Reading a minibinder interface on a lipocalin-like protein

A phenylalanine on one of the target's helices marks this site, an oily surface of helices and strands bordered by acidic residues. The target is a lipocalin-like domain-containing protein from a Gemmatimonadota bacterium, possibly just one domain of it, and the binder is a three-helix miniprotein of 75 residues. Nothing here is measured: every structure and every effect on binding comes from computational prediction.

Target sequence: MRVLFMLTVMFTLACGDDDMPTAPTPTPEPDPAAKLIGTWRYTGNDFDARLAANLREYLVGEGLTASQADMVIADMLGDTSETFSVTLNFRADGTVVADNEPPDRFQVSGNRINITTSDGETFSVGYTVTDTTLALQFPVAALLATVGLETEDEEEAELLRIMFKDIEVMTMFFSKA

Starting binder: HTPRERMLLRFSRRIRRQFRRIARRPGFIARVRLRFLATIGRVVDGLLALAGVLDPENPEGFQEAYARVMRERRQ

Modelled complex:
């Protein structure tokens, strides 16, 4: 008798909630994809320094002094880090332009951007964005596959494994122009 | 050339071939791929130079020998 009466009262109280005033609509959170729209200047990457650390460990293990390894690494990586520069323009119409290059198409899907080149190839990158910063994360495995460096040569594969030890993505950093 | 040098030469040639293939493409992704390839190519070329320098009978100092080999290979 008591248990059945308490259950009836609980059901009655739940039905009353339908009459409560509607809460004010919360202000929508800015869509991260909307923050992507605009002009972005390349400022650096996380890849060169991580690659240099892997190479230093390898070269010292091969018998170089730390000073010798550092000299060789500076020669290998110095020119590459100094010559790369790009400005990206992500447009509201779903196109992305690098400097004065022909536009590519882009589509945001979750935490990724799918970029479709003018010849119809699609490449997917991770992204994070704030009002002032953009990071693009290029999977190293996808880069290796699409530049034609996947290999069955055991010695080449070992070298690539040494170079990219603990490096799953190449991150490129940008600031809002 | 030693077997290691022959492998590095083959790898360097393959990297250059892929670089030329991609350099014909416009757009952001092609530029990123070229940046990535250039980095790998520079590493392979540097390792190739080292293979020629680490001979214990080399009368030059390490820094001078490495610089000489890099100049010769850039020809």
């Amino acid at each position: 008798m008591r248990v059945l009466f308490m259950l009836t009262v609980m059901f009655t109280l739940a039905c009353g909630d339908d009459d409560m005033p509607t809460a004010p609509t919360p202000t929508p959170e800015p869509d991260p994809a909307a923050k992507l729209i605009g002009t972005w200047r390349y400022t650096g990457n996380d890849f060169d320094a991580r690659l240099a650390a892997n190479l230093r460990e390898y070269l010292v293990g091969e018998g170089l002094t730390a000073s010798q390894a550092d000299m060789v690494i500076a020669d290998m990586l110095g020119d590459t880090s100094e010559t790369f520069s790009v400005t990206l323009n992500f447009r509201a119409d779903g196109t992305v332009v690098a400097d004065n290059e022909p536009p590519d198409r882009f589509q945001v899907s979750g935490n990724r951007i799918n970029i479709t080149t003018s010849d119809g190839e699609t490449f997917s990158v991770g992204y994070t964005v704030t009002d002032t910063t953009l990071a693009l994360q290029f999977p190293v495995a996808a880069l290796l596959a699409t530049v034609g460096l996947e290999t069955e040569d055991e010695e080449e594969a070992e070298l690539l494994r040494i170079m990219f030890k603990d490096i799953e993505v190449m991150t490129m950093f940008f600031s809002k122009a | 050339h030693t077997p290691r040098e022959r492998m590095l030469l083959r790898f360097s040639r393959r990297i250059r071939r892929q670089f030329r293939r991609i350099a014909r493409r416009p757009g952001f992704i092609a530029r990123v791929r070229l940046r990535f390839l250039a980095t790998i190519g520079r590493v392979v070329d540097g390792l190739l130079a080292l293979a020629g320098v680490l001979d214990p009978e080399n009368p030059e100092g390490f820094q001078e020998a490495y610089a000489r080999v890099m100049r010769e290979r850039r020809q």

That phenylalanine is Phe47, and the binder's second helix lies against it. Each round mutates the template, meaning the best design so far. Mutated residues always belong to the binder, and the partners they touch belong to the target.

Round 1 is F11K+P26K+I29V+V43Y. Phe11, in the first helix, touches Glu156, Leu159 and Leu160, and loop residue Pro26 touches Pro102. In the second helix, Ile29 meets Ile115, Thr117 and Phe123, while Val43 meets Leu55, Met76 and Met163. With these in place, the binder is predicted to underperform the template. Lys11 forms a salt bridge with Glu156 but leaves both leucines, and Tyr43 loses Met76. Lost hydrophobic contact may be responsible, though no mutation is isolated.

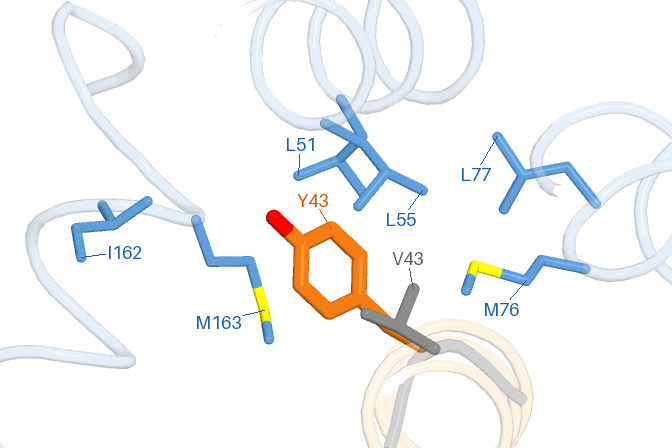
V43Y near target Leu55, Met76 and Met163, with the old side chain gray, the new one orange and target residues blue. In every panel, a dashed line is a polar contact in that particular model; the text goes by what most predictions agree on, which may be fewer bonds.

Round 2 is F28H. Phe28 starts the second helix, nestled among strand residues including Leu88, Ile115, Leu136 and Phe138. Predicted binding resembles the template's, which stays. His28 retains only Leu88 and adds a backbone hydrogen bond to Asp104. The contacts do not explain why losing so much packing costs so little.

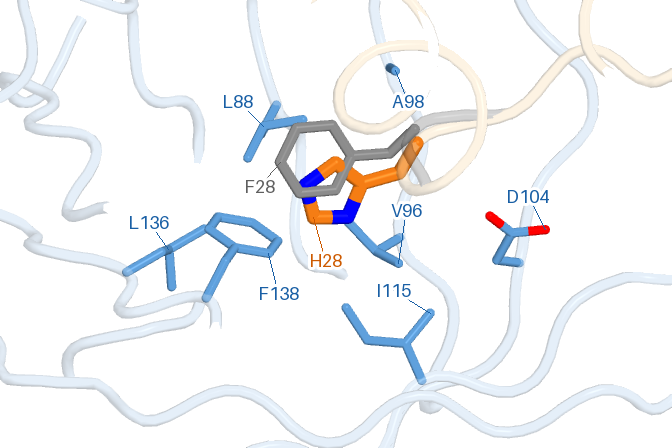
F28H among target Leu88, Asp104, Ile115 and Phe138.

Round 3 is Q18R, at a first-helix position touching Val147 and Gly148. The modelled binder may well hold the target just as before, so the template stands. Arg18 touches only Gly148, and its charge finds no partner.

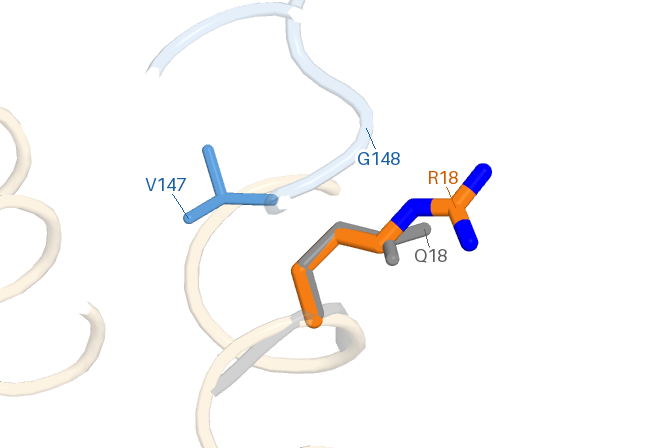
Q18R beside target Val147 and Gly148.

Round 4 is T39V, where the second helix rests on Phe47. With T39V in place, the binder appears to match the template in predicted binding, and the mutation is not kept. Valine only grazes Phe47 and its neighbors, suggesting that exchanging a hydroxyl for a methyl buries little more.

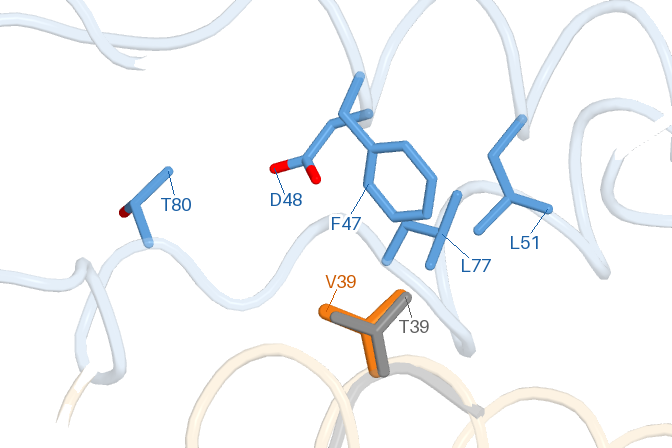
T39V near target Phe47, Asp48, Leu51 and Leu77.

Round 5 is R4Y+R14W+F28L+I40Y. In the first helix, Arg4 hydrogen-bonds to Tyr58, and Arg14 engages Gly148, Leu149 and Glu156. Phe28 fills its strand pocket, and second-helix Ile40 touches Leu149, Met163 and Phe164. Predicted binding trails the template's. Tyr4 keeps its bond and Tyr40 adds Leu160, but Trp14 loses a salt bridge and a hydrogen bond. Leu28 retains only Leu88, but that was tolerated with histidine, so position 14 is a likelier suspect.

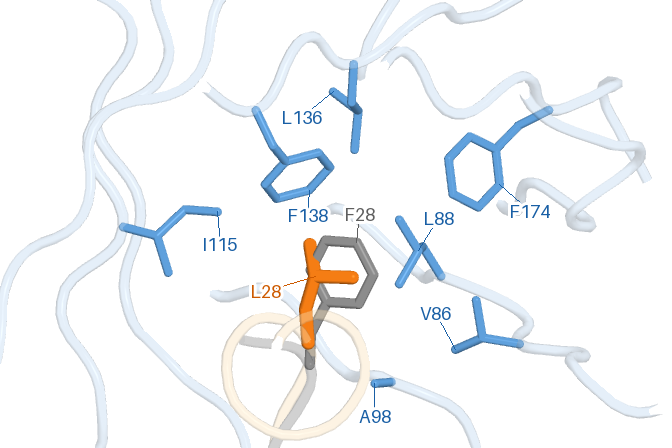
F28L among target Val86, Leu88, Ile115 and Phe138.

Round 6 is F11K+R25Y+L37F+V43L. Phe11 and Val43 sit as in round 1, loop residue Arg25 pairs with Asp119, and second-helix Leu37 touches Val147 and Leu149. The binder is expected to bind far less avidly. Lys11 again leaves the leucines, Phe37 shifts toward Thr146, and Leu43 exchanges Leu55 and Met76 for Leu51. The salt bridges from binder positions 25 and 14 disappear, so packing and charge pairing may both suffer.

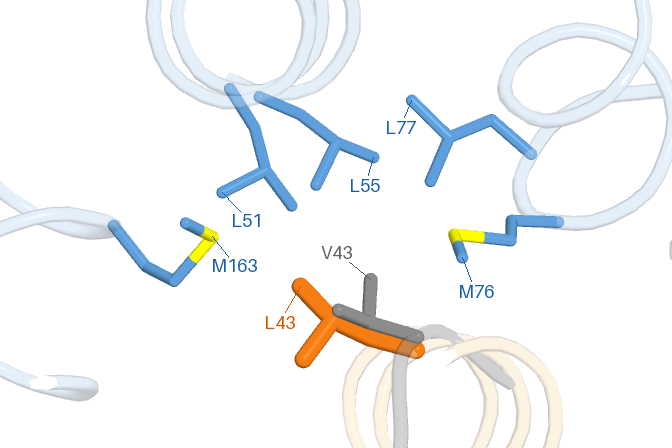
V43L near target Leu51, Leu55, Met76 and Met163.

Round 7 is F62M, in the third helix, where Phe62 touches Gln68, Met71 and Val72. With F62M in place, the binder is predicted to outbind the template, and it becomes the new one. Met62 has no lasting target contact, while binder Arg73 gains a salt bridge to Glu101 and binder Arg42 reaches Leu77. Removing the rigid ring perhaps lets the binder settle differently.

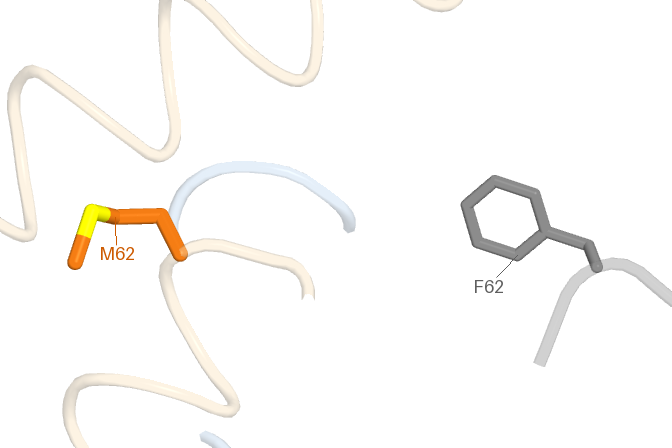
F62M, with the old binder laid onto the new pose and no target residue close enough to draw.

Round 8 is P3N+G27I+Y66F+R73K. Pro3, in the first helix, skims Glu155, and the backbone of loop residue Gly27 bonds to Glu101. In the third helix, Tyr66 now touches Glu82 and Arg73 pairs with Glu101. Computed binding trails the template's. Asn3 changes little, Ile27 meets Thr117, Phe66 lies against Leu64, Gln68 and Val72, and Lys73 pairs with Asp75. Losing both links to Glu101 could matter.

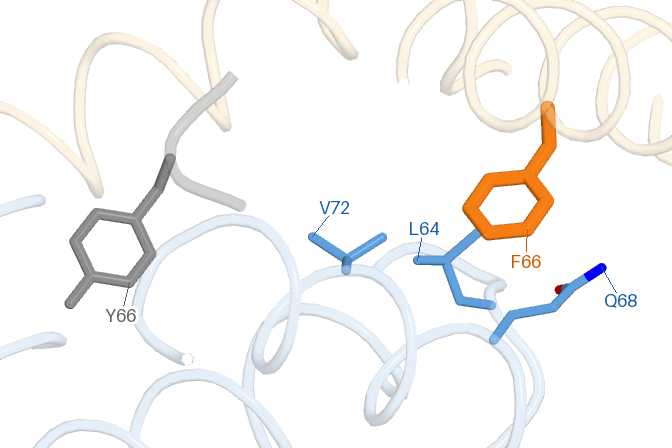
Y66F near target Leu64, Gln68 and Val72, with the old binder laid onto the new pose.

Round 9 is Y66F alone, removing the hydroxyl from the ring beside Glu82. The modelled binder may well bind less avidly. Phe66 again moves toward Leu64, Gln68 and Val72, and also meets Met71. The hydroxyl may favor the template's pose, and its loss could account for some of round 8. Notice that touching more residues need not help.

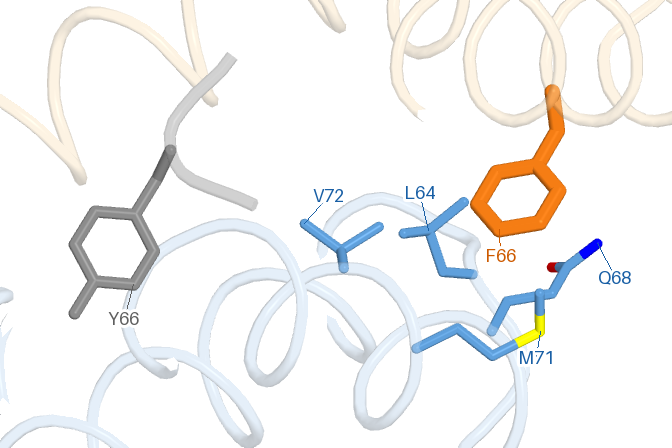
Y66F near target Leu64, Gln68, Met71 and Val72, with the old binder laid onto the new pose.

Round 10 is R14F+I29V+L37G+G46E. Arg14, Ile29 and Leu37 have the partners described earlier, and second-helix Gly46 lies just at Met76. With these in place, the binder is predicted to underperform the template by a wide margin. Val29 keeps its contacts and Glu46 meets Val72 and Met76, but Phe14 loses its polar bonds and Gly37 leaves Val147 and Leu149. Glycine also tends to destabilize helices, so several costs may combine.

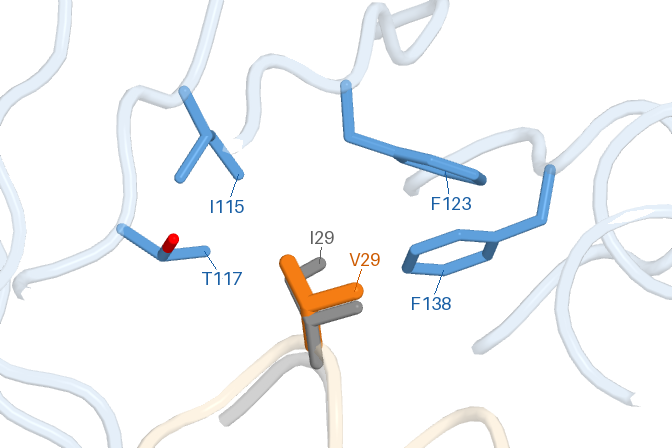
I29V beside target Ile115, Thr117 and Phe123.

Round 11 is P3A+F36M+I40V+R42E. Pro3 and Ile40 sit as before. In the second helix, Phe36 lies among Phe47, Val140, Leu143, Leu144, Val147 and Phe164, and Arg42 touches Leu77 and bonds to the Met76 backbone. Predicted binding falls behind the template's. Ala3 touches nothing and Val40 keeps its partners. Met36 gains Met170 but retains only the two phenylalanines, and Glu42 loses the hydrogen bond. A less filled pocket and negative charge near an acidic surface are both plausible causes.

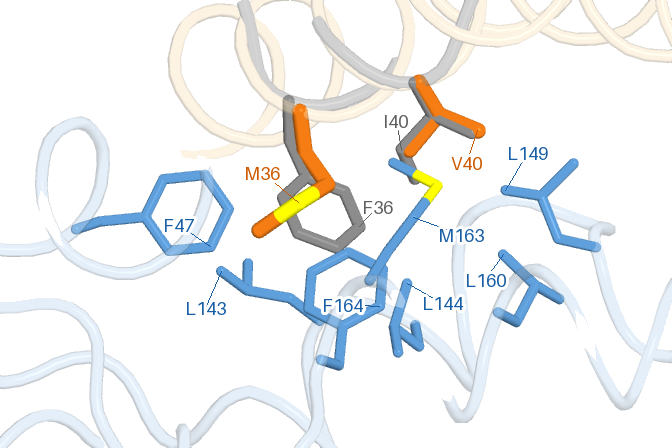
F36M and I40V near target Phe47, Leu143, Leu149, Met163 and Phe164.

Round 12 is R31L+R33Q+I40L+A49R, all in the second helix. Arg31 pairs with Asp99 and Glu101 and touches Phe84, Ser85 and Val86. Arg33 engages Glu121, Thr146 and Val147, Ile40 holds its hydrophobic patch, and Ala49 has no partner. The binder is expected to bind more avidly and becomes the template. Leu31 touches only Glu101, Gln33 keeps Thr146 and Val147, Leu40 keeps Phe164, and Arg49 pairs with Asp75. That salt bridge may help, as may new backbone bonds from binder Arg14 and Arg21, but the credit cannot be divided.

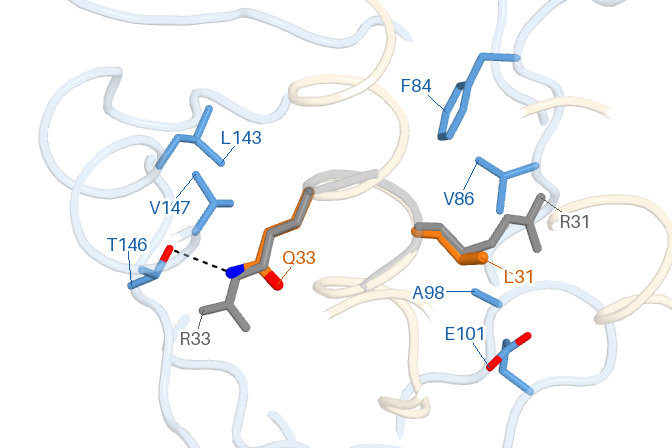
R31L and R33Q near target Phe84, Glu101, Thr146 and Val147.

Round 13 is R21V+Q33L+R35Y+R49V. First-helix Arg21 bonds to the backbone of Thr146 and Val147, Gln33 bonds to Thr146, and Arg35 and Arg49 in the second helix pair with Asp48 and Asp75. With these in place, the binder is predicted to underperform the template. Both valines lose contact, Leu33 offers only packing, and Tyr35 hydrogen-bonds to Asn45 and Asp48. Its new contacts apparently cannot offset the lost polar links.

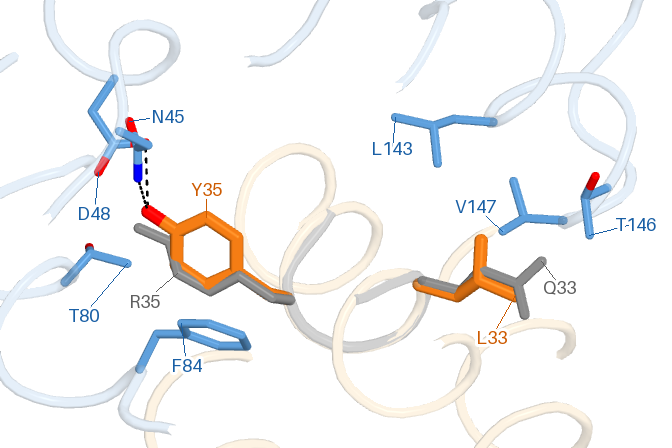
R35Y and Q33L near target Asn45, Asp48, Thr146 and Val147.

Round 14 is R74Q, at the end of the third helix, where arginine only brushes Asn100. Computed binding resembles the template's, which stays. Glutamine is just as peripheral, so there is probably little to lose.

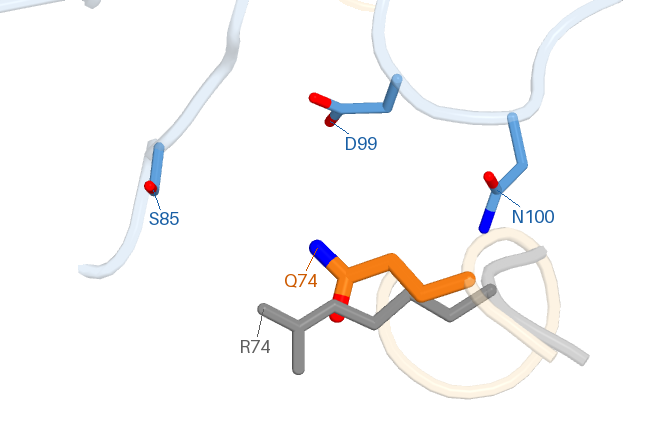
R74Q near target Ser85, Asp99 and Asn100.

Round 15 is V32A, at a second-helix position touching Phe138 and Met172. The modelled binder may well bind just as before, and the template is unchanged. Alanine keeps both partners, while binder Phe28 reaches Met172 and binder Phe36 reaches Met170, perhaps compensating for the smaller side chain.

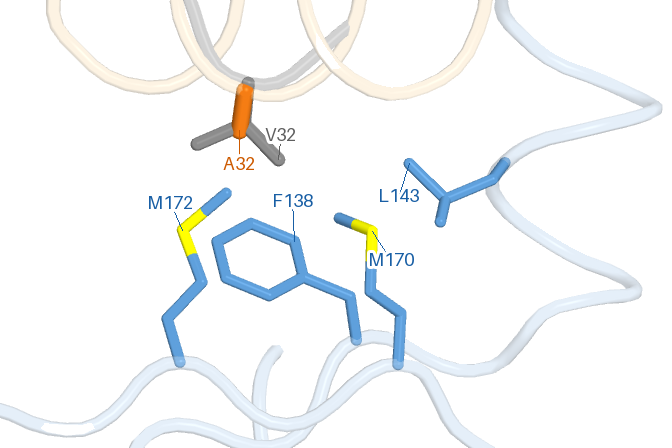
V32A beside target Phe138, Met170 and Met172.

Round 16 is F36K, replacing the ring held among Phe47, Leu143, Leu144, Val147 and Phe164. With F36K in place, the binder is predicted to underperform the template. Lys36 pairs with Asp48 and touches Met170 but leaves Leu144, Val147 and Phe164. Like methionine, it seems to fill this pocket less well than a ring, and the salt bridge does not make up the difference.

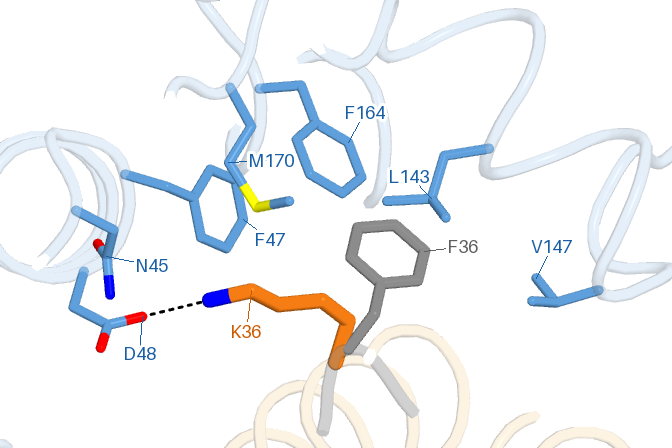
F36K near target Phe47, Asp48, Leu143 and Phe164.

The best design is the round 12 template, carrying R31L+R33Q+I40L+A49R+F62M. Its modelled interface is confident, and its predicted binding is far better than the starting binder's.

Final binder: HTPRERMLLRFSRRIRRQFRRIARRPGFIALVQLRFLATLGRVVDGLLRLAGVLDPENPEGMQEAYARVMRERRQ

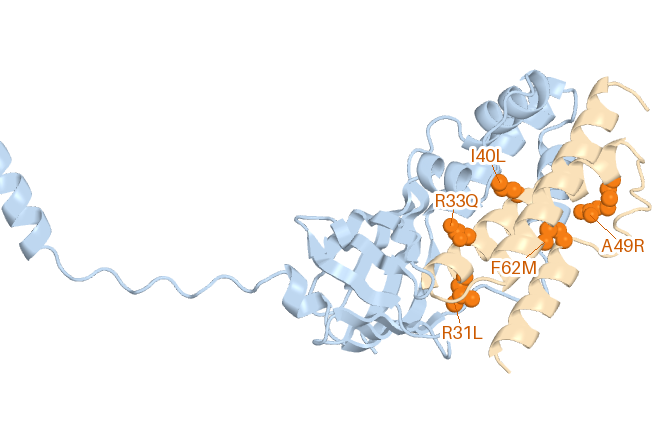
The whole final complex, with the target pale blue, the binder pale orange and side chains that differ from the start as orange spheres.

For this target, the predictions favor a hydrophobic second helix with Phe36 against target Phe47 and Phe164. Single mutations also support tyrosine over phenylalanine at binder position 66 and methionine over phenylalanine at 62, although neither is a firm contact in the final model. Grouped mutations suggest, less securely, keeping binder Phe11, Leu37 and Val43 on their hydrophobic patches, a hydrogen-bonding side chain at 33, and arginines at 14, 21, 25, 35, 42, 49 and 73 to meet acids and backbone oxygens. Binder positions 18, 28, 32, 39 and 74 each tolerate the one substitution tried alone. The predictions argue against putting charge into the Phe36 pocket and, more tentatively, against exchanging well-paired arginines around the rim for hydrophobic or acidic residues.